The target was a STAS/SEC14 domain-containing protein from Aliiglaciecola.

Target sequence: MSYRITVKDNLLHLQYIGYVNGLQVMQVINDPGFLPNLKKVDRAIFDFSNTDEVDLSFEEVKSFGTLGMVESNFIDSLHIIIILSSEAGRARAQHYVDATGTGKWKFDLVLTMQEAMQCFEK

Starting nanobody, numbered sequentially along the chain: EVQLVESGGGLVQAGGSLRLSCAASGSILNALIVGWYRQAPGKQRVVVASILLGTLTLYSNSVKGRFTISRDNAKNTVYLQMNSLKPEDTAVYYCWLLMDDLPQYWGQGTQVTVSS

Structure prediction before any mutation:
């Protein structure tokens, strides 16, 4: 299993594990624990800290960001923290944020869970 | 509410071809994602192929180069062309849609059996 979704205290934690490509992202989108719960929480963590490789092209990332733009018309006010697998992934994660483009969701890019939790304390 | 009906499954020899169809009861113009999933006995249902936002196609590595997903919006139908079939492609195949207001719809599934 290449991901885990947990929901607690109005926070959805999506953890990718091992190798990640566009199909694993599609599997997440299809998972009944993802979109219905994302509608109910005010915070989410997209966690890549336990991945060995993230094989997502910039075109794939743009498409997933555009999907996020559409989702934001139906999922009000989210604070989404992306935990990078490494600093090298920052440009790709920023491309996703840019393609979402709505201003309705707040994003932070961090390297650790500790940093992620600090973002929510503000 | 959209209803999906798959067809085109059956028994085929290894190396053969099948074309699956997924007929929707309403318009699919507003589908953000159309996809085909499959479930082998005792395994979880997994994505085989999808079209995201009408432009990006994704295929699992096990089918890439052999399977082609397509959609015909005028007929409200999604297709999966399956070539060079292998015994490991034996599964129930499901059509799936995510609409632009986020409801999801599944078909009932069609059995594909590939004999060696």
């Amino acid at each position: 299993m290449s991901y885990r979704i947990t929901v607690k205290d109005n926070l959805l934690h999506l953890q990718y594990i091992g190798y990640v490509n566009g199909l694993q992202v599609m599997q997440v989108i299809n998972d009944p624990g993802f979109l219905p719960n994302l509608k109910k929480v005010d915070r989410a963590i997209f966690d890549f800290s336990n991945t060995d490789e993230v094989d997502l092209s910039f075109e794939e990332v743009k498409s997933f960001g555009t999907l996020g733009m559409v989702e934001s018309n139906f999922i009000d006010s989210l604070h989404i923290i992306i935990i990078l697998s490494s600093e090298a992934g920052r440009a790709r994660a920023q491309h996703y944020v840019d393609a979402t483009g709505t201003g309705k969701w707040k994003f932070d890019l961090v390297l650790t869970m500790q940093e992620a939790m600090q973002c929510f304390e503000k | 509410e959209v209803q999906l009906v798959e067809s085109g499954g059956g028994l085929v020899q290894a190396g053969g071809s099948l074309r699956l169809s997924c007929a929707a009861s309403g318009s699919i113009l507003n589908a953000l994602i159309v996809g085909w999933y499959r479930q082998a006995p005792g395994k979880q249902r997994v994505v085989v192929a999808s079209i995201l936002l009408g432009t990006l196609t994704l295929y699992s590595n096990s089918v890439k180069g052999r399977f082609t997903i397509s959609r015909d919006n005028a007929k409200n139908t999604v297709y999966l062309q399956m070539n060079s079939l292998k015994p490991e492609d034996t599964a129930v195949y499901y059509c799936w849609l995510l609409m632009d207001d986020l409801p999801q719809y599944w078909g009932q599934g069609t059995q594909v059996t590939v004999s060696s």

Nothing here was measured; every structure and outcome is a computed prediction.

## Trial 1: Leu53Pro

With Leu53Pro, predicted affinity improved over the starting design. Leu53, in CDR2, had rested against the target's Ser63 and Thr66. Proline kept the Thr66 contact and made a backbone hydrogen bond to Ser63, perhaps because its ring held the loop in a suitable shape. Nearby, the binder's Leu52 reached target Met26 while Leu58 let go of it. This variant became the incumbent.

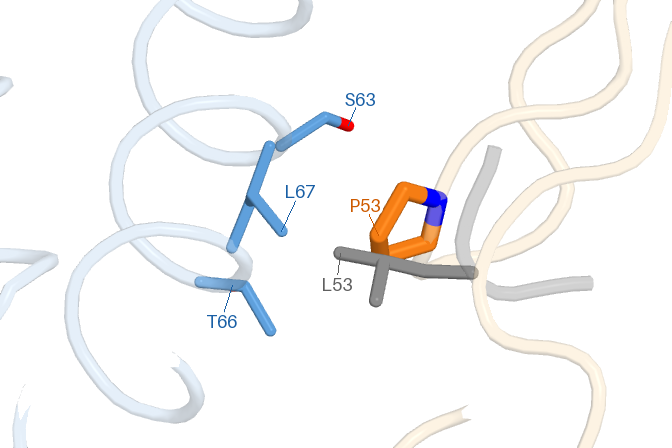
Leu53Pro beside target Ser63, Thr66 and Leu67, with the old side chain gray, the new one orange and target residues blue. Each close-up shows one of several predicted models, with close polar atoms joined by dashes; only those that persist from model to model count as bonds in the text.

## Trial 2: Asp100Asn

The Asp100Asn variant's affinity was estimated to be close to the incumbent's. Either side chain at this CDR3 position only grazed target Val70 and Phe74, so the charge seemed to matter little. The replacement was not kept.

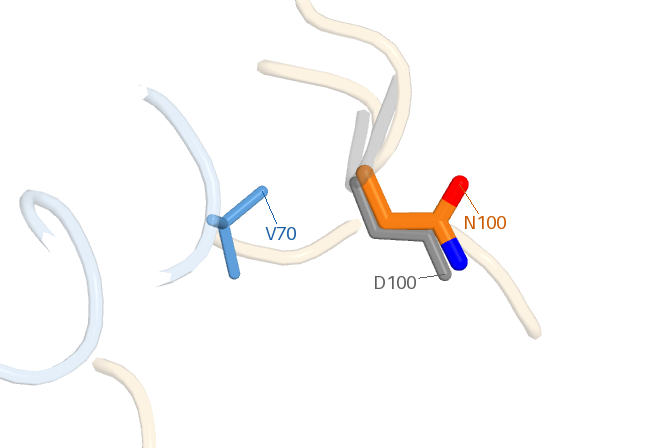
Asp100Asn near target Val70.

## Trial 3: Leu32Val + Leu52Trp + Leu56His

Per the model, Leu32Val + Leu52Trp + Leu56His probably impaired recognition of the target. In CDR1, Val32 traded target Leu67 and Val70 for Ser63. In CDR2, Trp52 spread onto target Gly22 and Glu60, while His56 lost Glu59 and only brushed Glu60. The binder shifted, possibly to accommodate the tryptophan, and Pro53 lost its hydrogen bond and packing.

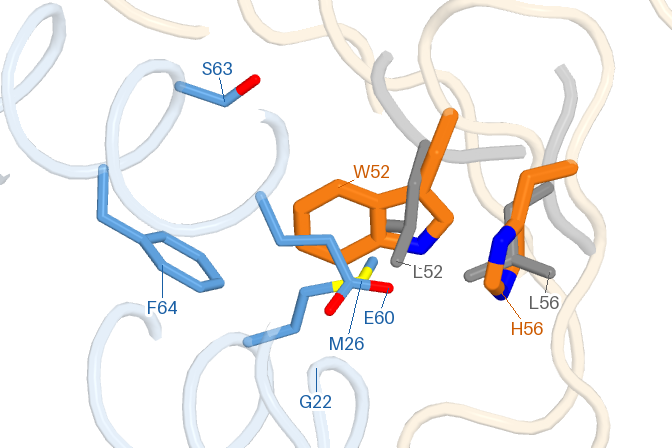
Leu52Trp and Leu56His near target Gly22, Met26, Glu60, Ser63 and Phe64, with the old binder laid onto the new pose.

## Trial 4: Ile33Val + Pro53Leu

With Ile33Val + Pro53Leu, modelled engagement with the target likely faded. Val33, in CDR1, still touched target Met26, but restoring Leu53 removed the backbone hydrogen bond to target Ser63. Undoing the earlier gain could explain the decline, though the valine may have contributed.

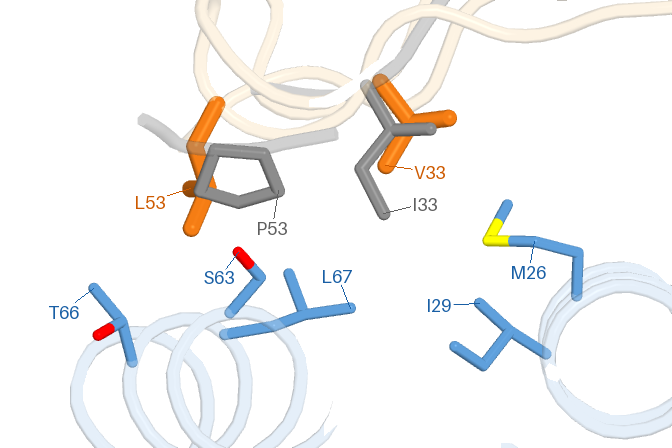
Pro53Leu and Ile33Val near target Met26, Ile29, Ser63, Thr66 and Leu67.

## Trial 5: Leu32Phe + Ser50Ala

For Leu32Phe + Ser50Ala, predicted affinity fell below the incumbent's. Phe32 added target Thr66 to the leucine's Leu67 and Val70, and Ala50 in CDR2 settled against Met26, which serine had hardly reached. However, the binder's Leu52 lost Met26 and Pro53 lost Thr66, suggesting that the new contacts displaced existing ones.

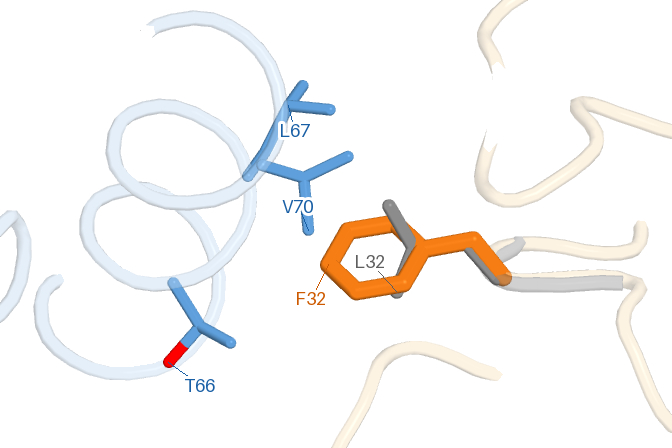
Leu32Phe beside target Thr66, Leu67 and Val70.

## Trial 6: Ile33Leu + Leu56Phe + Asp100Glu

The affinity of Ile33Leu + Leu56Phe + Asp100Glu was estimated to be far below the incumbent's. Leu33 extended from target Met26 to Ile29 and Leu67, Phe56 lay against Glu59 and Glu60 as leucine had, and Glu100 stayed peripheral. An aromatic face may suit those carboxylates poorly, but the contacts did not explain so large a drop.

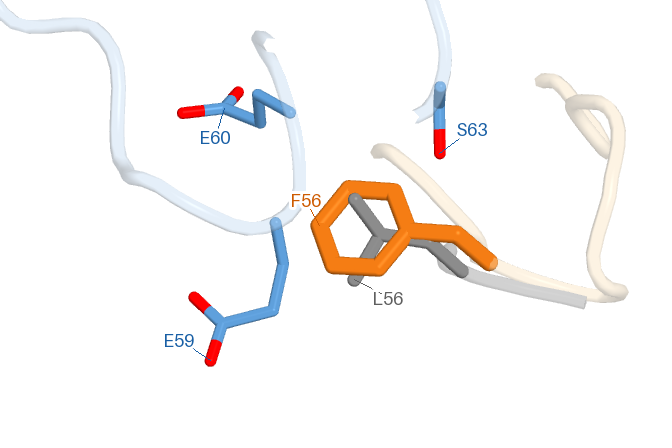
Leu56Phe beside target Glu59, Glu60 and Ser63.

## Trial 7: Leu32Phe + Ser50Arg + Leu52Val

Per the model, Leu32Phe + Ser50Arg + Leu52Val probably impaired recognition severely. No reliable binding arrangement emerged, so the new contacts were unknown. Arginine may have been too long and charged for a spot beside target Met26, and valine may have been too short to cover Met26, Ser63 and Phe64 as Leu52 had.

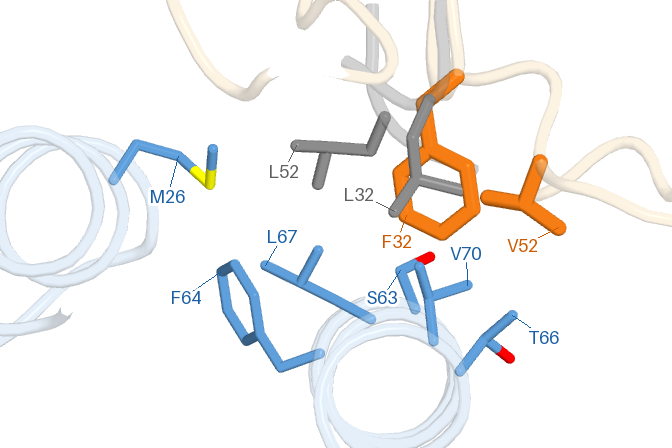
Leu32Phe and Leu52Val with target Met26, Ser63, Phe64, Thr66, Leu67 and Val70.

## Trial 8: Leu58Ile + Tyr59Arg + Leu102Ser

With Leu58Ile + Tyr59Arg + Leu102Ser, predicted engagement likely weakened. In CDR2, Ile58 moved from target Gly22 and Glu60 to Leu23 and Met26, while Arg59, like the tyrosine, only skimmed Leu23. In CDR3, Ser102 exchanged packing on target Leu35, Glu71 and Phe74 for hydrogen bonds to Lys39 and Glu71. Those bonds may not have repaid the lost hydrophobic contact.

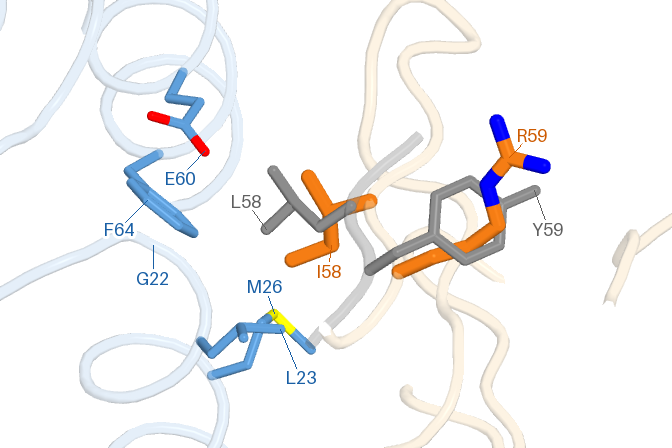
Leu58Ile and Tyr59Arg near target Gly22, Leu23, Met26, Glu60 and Phe64.

## Trial 9: Leu32Phe + Gln104Lys

For Leu32Phe + Gln104Lys, predicted affinity dropped far below the incumbent's. Phe32 again added target Thr66, and Lys104 in CDR3 kept the glutamine's hydrogen bond to the backbone of target Ile29. A crowded ring or a poorly placed charge was conceivable, but the contacts showed no clear cause.

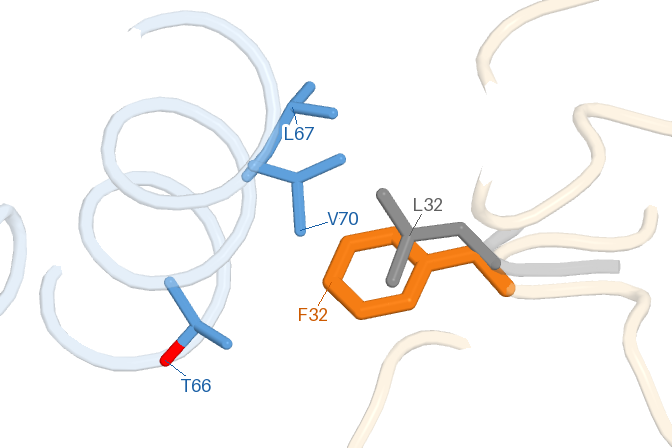
Leu32Phe against target Thr66, Leu67 and Val70.

## Trial 10: Ser50Asp + Pro53Ala + Leu56Gly

The Ser50Asp + Pro53Ala + Leu56Gly variant's affinity was estimated to be much lower than the incumbent's. The model could not place it with confidence. The replacements put a charge near target Met26, removed the proline beside Ser63 and deleted the side chain that had covered Glu59 and Glu60. Together they may have left CDR2 too flexible and poorly matched.

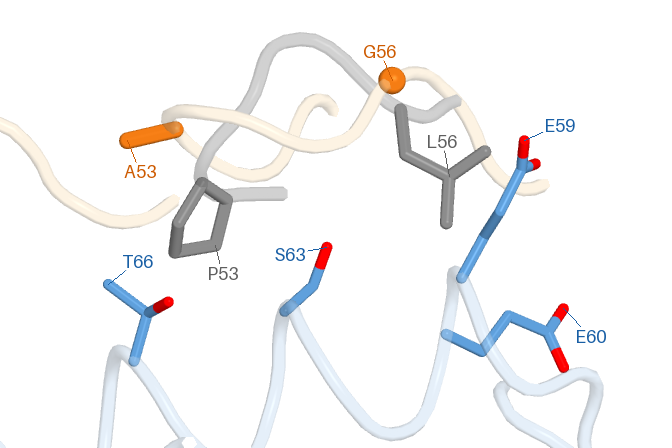
Pro53Ala and Leu56Gly near target Glu59, Glu60, Ser63 and Thr66, with the variant laid onto the earlier design's pose.

## Trial 11: Ile33Phe + Leu58Phe + Asp101Glu

Per the model, Ile33Phe + Leu58Phe + Asp101Glu probably did major harm to recognition. Phe33 reached beyond target Met26 to Ile29, Phe64 and Leu67, Phe58 swapped Glu60 for Leu23, and Glu101 in CDR3 stayed on Phe74. The binder's Leu52 lost Met26, hinting that the added rings crowded this hydrophobic patch.

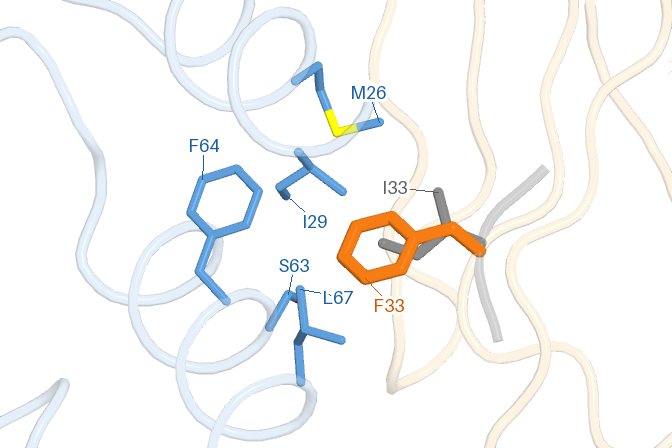
Ile33Phe among target Met26, Ile29, Ser63, Phe64 and Leu67.

## Trial 12: Leu32Phe + Tyr59Ile

With Leu32Phe + Tyr59Ile, computed engagement likely faded. Ile59 remained at the fringe of target Leu23. As in trial 5, Phe32 gained target Thr66 while the binder's Pro53 lost it and Leu52 lost Met26. The repetition cast suspicion on the phenylalanine, although it had not been tested alone.

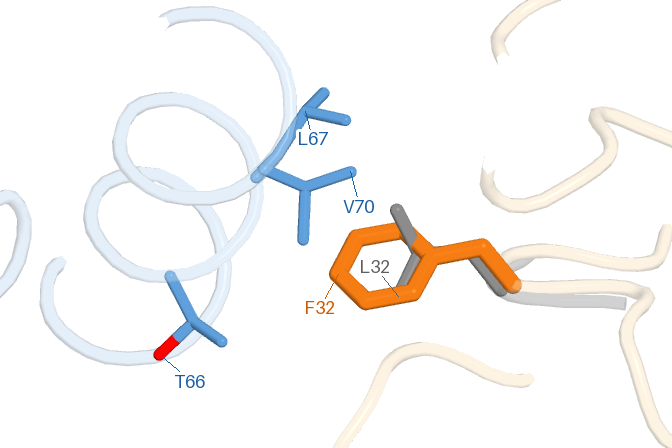
Leu32Phe next to target Thr66, Leu67 and Val70.

## Trial 13: Leu52Ile + Tyr59Arg + Leu102Ile

For Leu52Ile + Tyr59Arg + Leu102Ile, predicted affinity diminished against the incumbent. Ile52 preserved the leucine's contacts, and Arg59 hardly met the target. Ile102 kept target Phe74 and gained Lys39 but gave up Leu35 and Glu71. Side-chain shape may therefore have mattered at position 102, and extra packing by the binder's Ile33 and Leu58 did not rescue the variant.

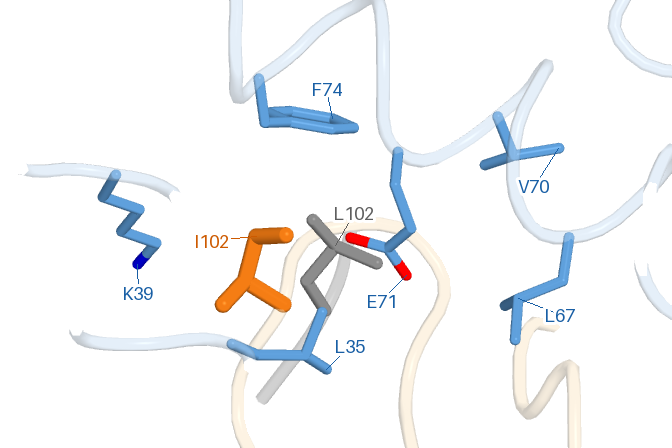
Leu102Ile near target Leu35, Lys39, Glu71 and Phe74.

## Trial 14: Leu32Phe + Leu102Trp

The affinity of Leu32Phe + Leu102Trp was estimated to be far lower than the incumbent's. Phe32 again covered target Thr66, Leu67 and Val70, while Trp102 kept the leucine's partners and added Lys39 and Ile75. Both rings touched more of the target, so the contacts alone did not account for the loss; excess bulk was one possibility.

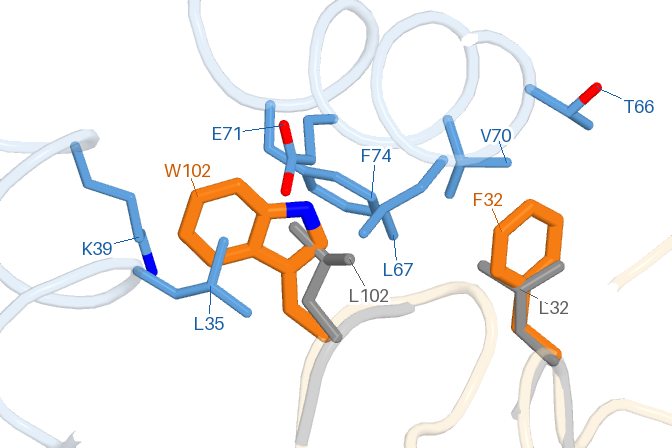
Leu102Trp and Leu32Phe near target Leu35, Lys39, Thr66, Leu67, Val70, Glu71 and Phe74.

## Trial 15: Asp101Asn + Pro103Ala

Per the model, Asp101Asn + Pro103Ala probably enhanced recognition. Asn101 lay against target Phe74 as aspartate had, and neither residue at position 103 made a lasting contact, so the contacts left the gain unexplained. A neutral amide may have suited the aromatic ring better, or alanine may have relaxed CDR3. Both replacements entered the new incumbent.

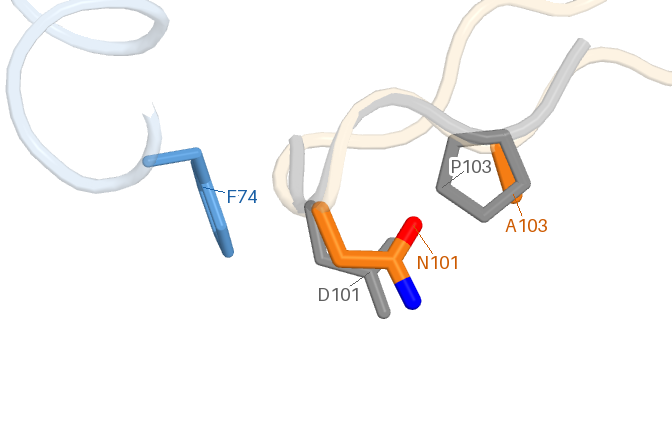
Asp101Asn and Pro103Ala with target Phe74.

## Trial 16: Leu29Ser

With Leu29Ser, predicted engagement likely remained steady. Neither side chain at this CDR1 position held on to the target, which fitted the neutral result, although the binder's Leu102 picked up target Leu35. The incumbent stayed unchanged.

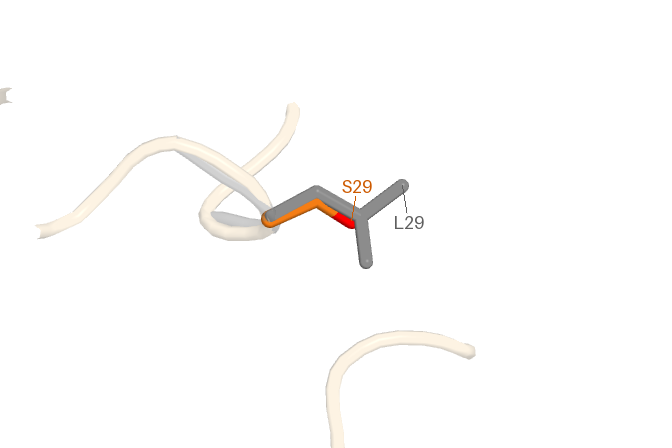
Leu29Ser, with no target residue close enough to be drawn.

## Trial 17: Asn30Gly + Leu98Tyr + Asp100Asn

With Asn30Gly + Leu98Tyr + Asp100Asn, predicted affinity improved over the incumbent. Leu98, in CDR3, had only grazed target Ile29, Leu35 and Leu67. Tyrosine packed against them and hydrogen-bonded to Glu71, apparently filling spare room with a ring tipped by a useful hydroxyl. The binder's framework Tyr37 also gained a hydrogen bond to the backbone of target Met26.

Binder position 30 made no stable contact before or after, and Asn100 remained marginal, having been neutral alone in trial 2. Tyr98 was thus the likeliest contributor, though it was not isolated. All three replacements were carried forward.

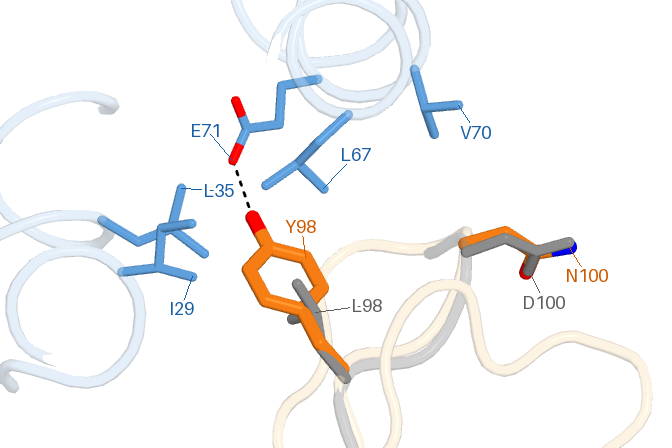
Leu98Tyr and Asp100Asn near target Ile29, Leu35, Leu67, Val70 and Glu71.

## Trial 18: Ile33Val + Leu58Val + Asn100His

The Ile33Val + Leu58Val + Asn100His variant's affinity was estimated to be lower than the incumbent's. Val33 kept target Met26 and Leu67 but lost Ile29, Val58 traded Gly22 for Leu23 while retaining Glu60, and His100 stayed at the periphery. The shorter side chains may have fitted the hydrophobic surface less snugly.

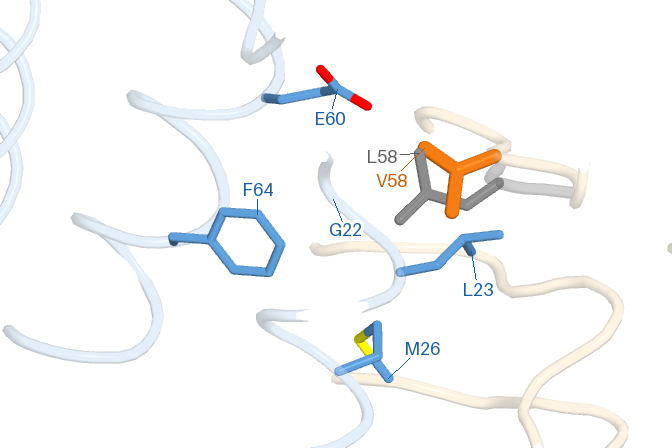
Leu58Val near target Gly22, Leu23, Met26, Glu60 and Phe64.

## The final design and what the predictions favored

The best design came from trial 17 and carried Asn30Gly + Leu53Pro + Leu98Tyr + Asp100Asn + Asp101Asn + Pro103Ala. It was predicted to bind far better than the starting nanobody, with a confidently modelled interface.

Final sequence: EVQLVESGGGLVQAGGSLRLSCAASGSILGALIVGWYRQAPGKQRVVVASILPGTLTLYSNSVKGRFTISRDNAKNTVYLQMNSLKPEDTAVYYCWLYMNNLAQYWGQGTQVTVSS

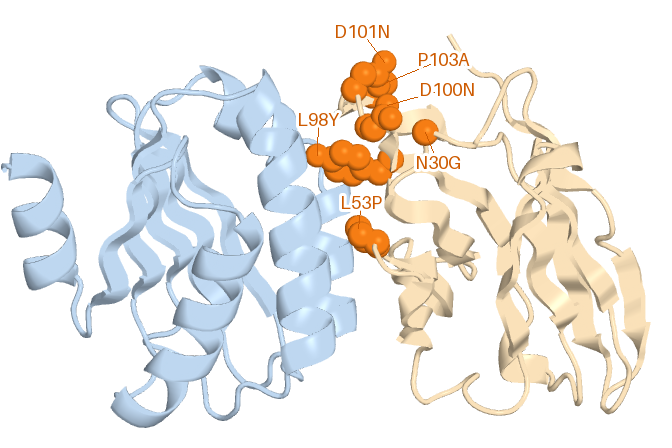
The whole final complex, with the target pale blue, the binder pale orange and side chains that differ from the start as orange spheres.

The predictions favored medium-sized aliphatic side chains across this helical face. The binder's Leu32 met target Val70, Ile33 covered Met26, Ile29 and Leu67, and Leu52 covered Met26, Ser63 and Phe64. Binder Leu56 and Leu58 lay along target Glu59, Glu60 and Gly22, and Leu102 sat on Leu35, Glu71 and Phe74.

Two binder positions paired packing with a hydrogen bond: proline at 53, against target Ser63 and Thr66, and tyrosine at 98, reaching across hydrophobic residues to target Glu71. Neutral Asn101 beside target Phe74 was favored together with Ala103. The framework's Tyr37, Arg45, Val47, Trp96 and Trp106 engaged the target between Leu23 and Asn30, but were never varied.

The predictions argued against aromatic rings at binder positions 32, 33, 52, 56, 58 and 102, against shortening those side chains, and against charge at position 50. These warnings all came from combined replacements, so individual blame remained uncertain. Overall, the model favored adding bulk where a side chain had fallen short of the target and preserving those that already fitted.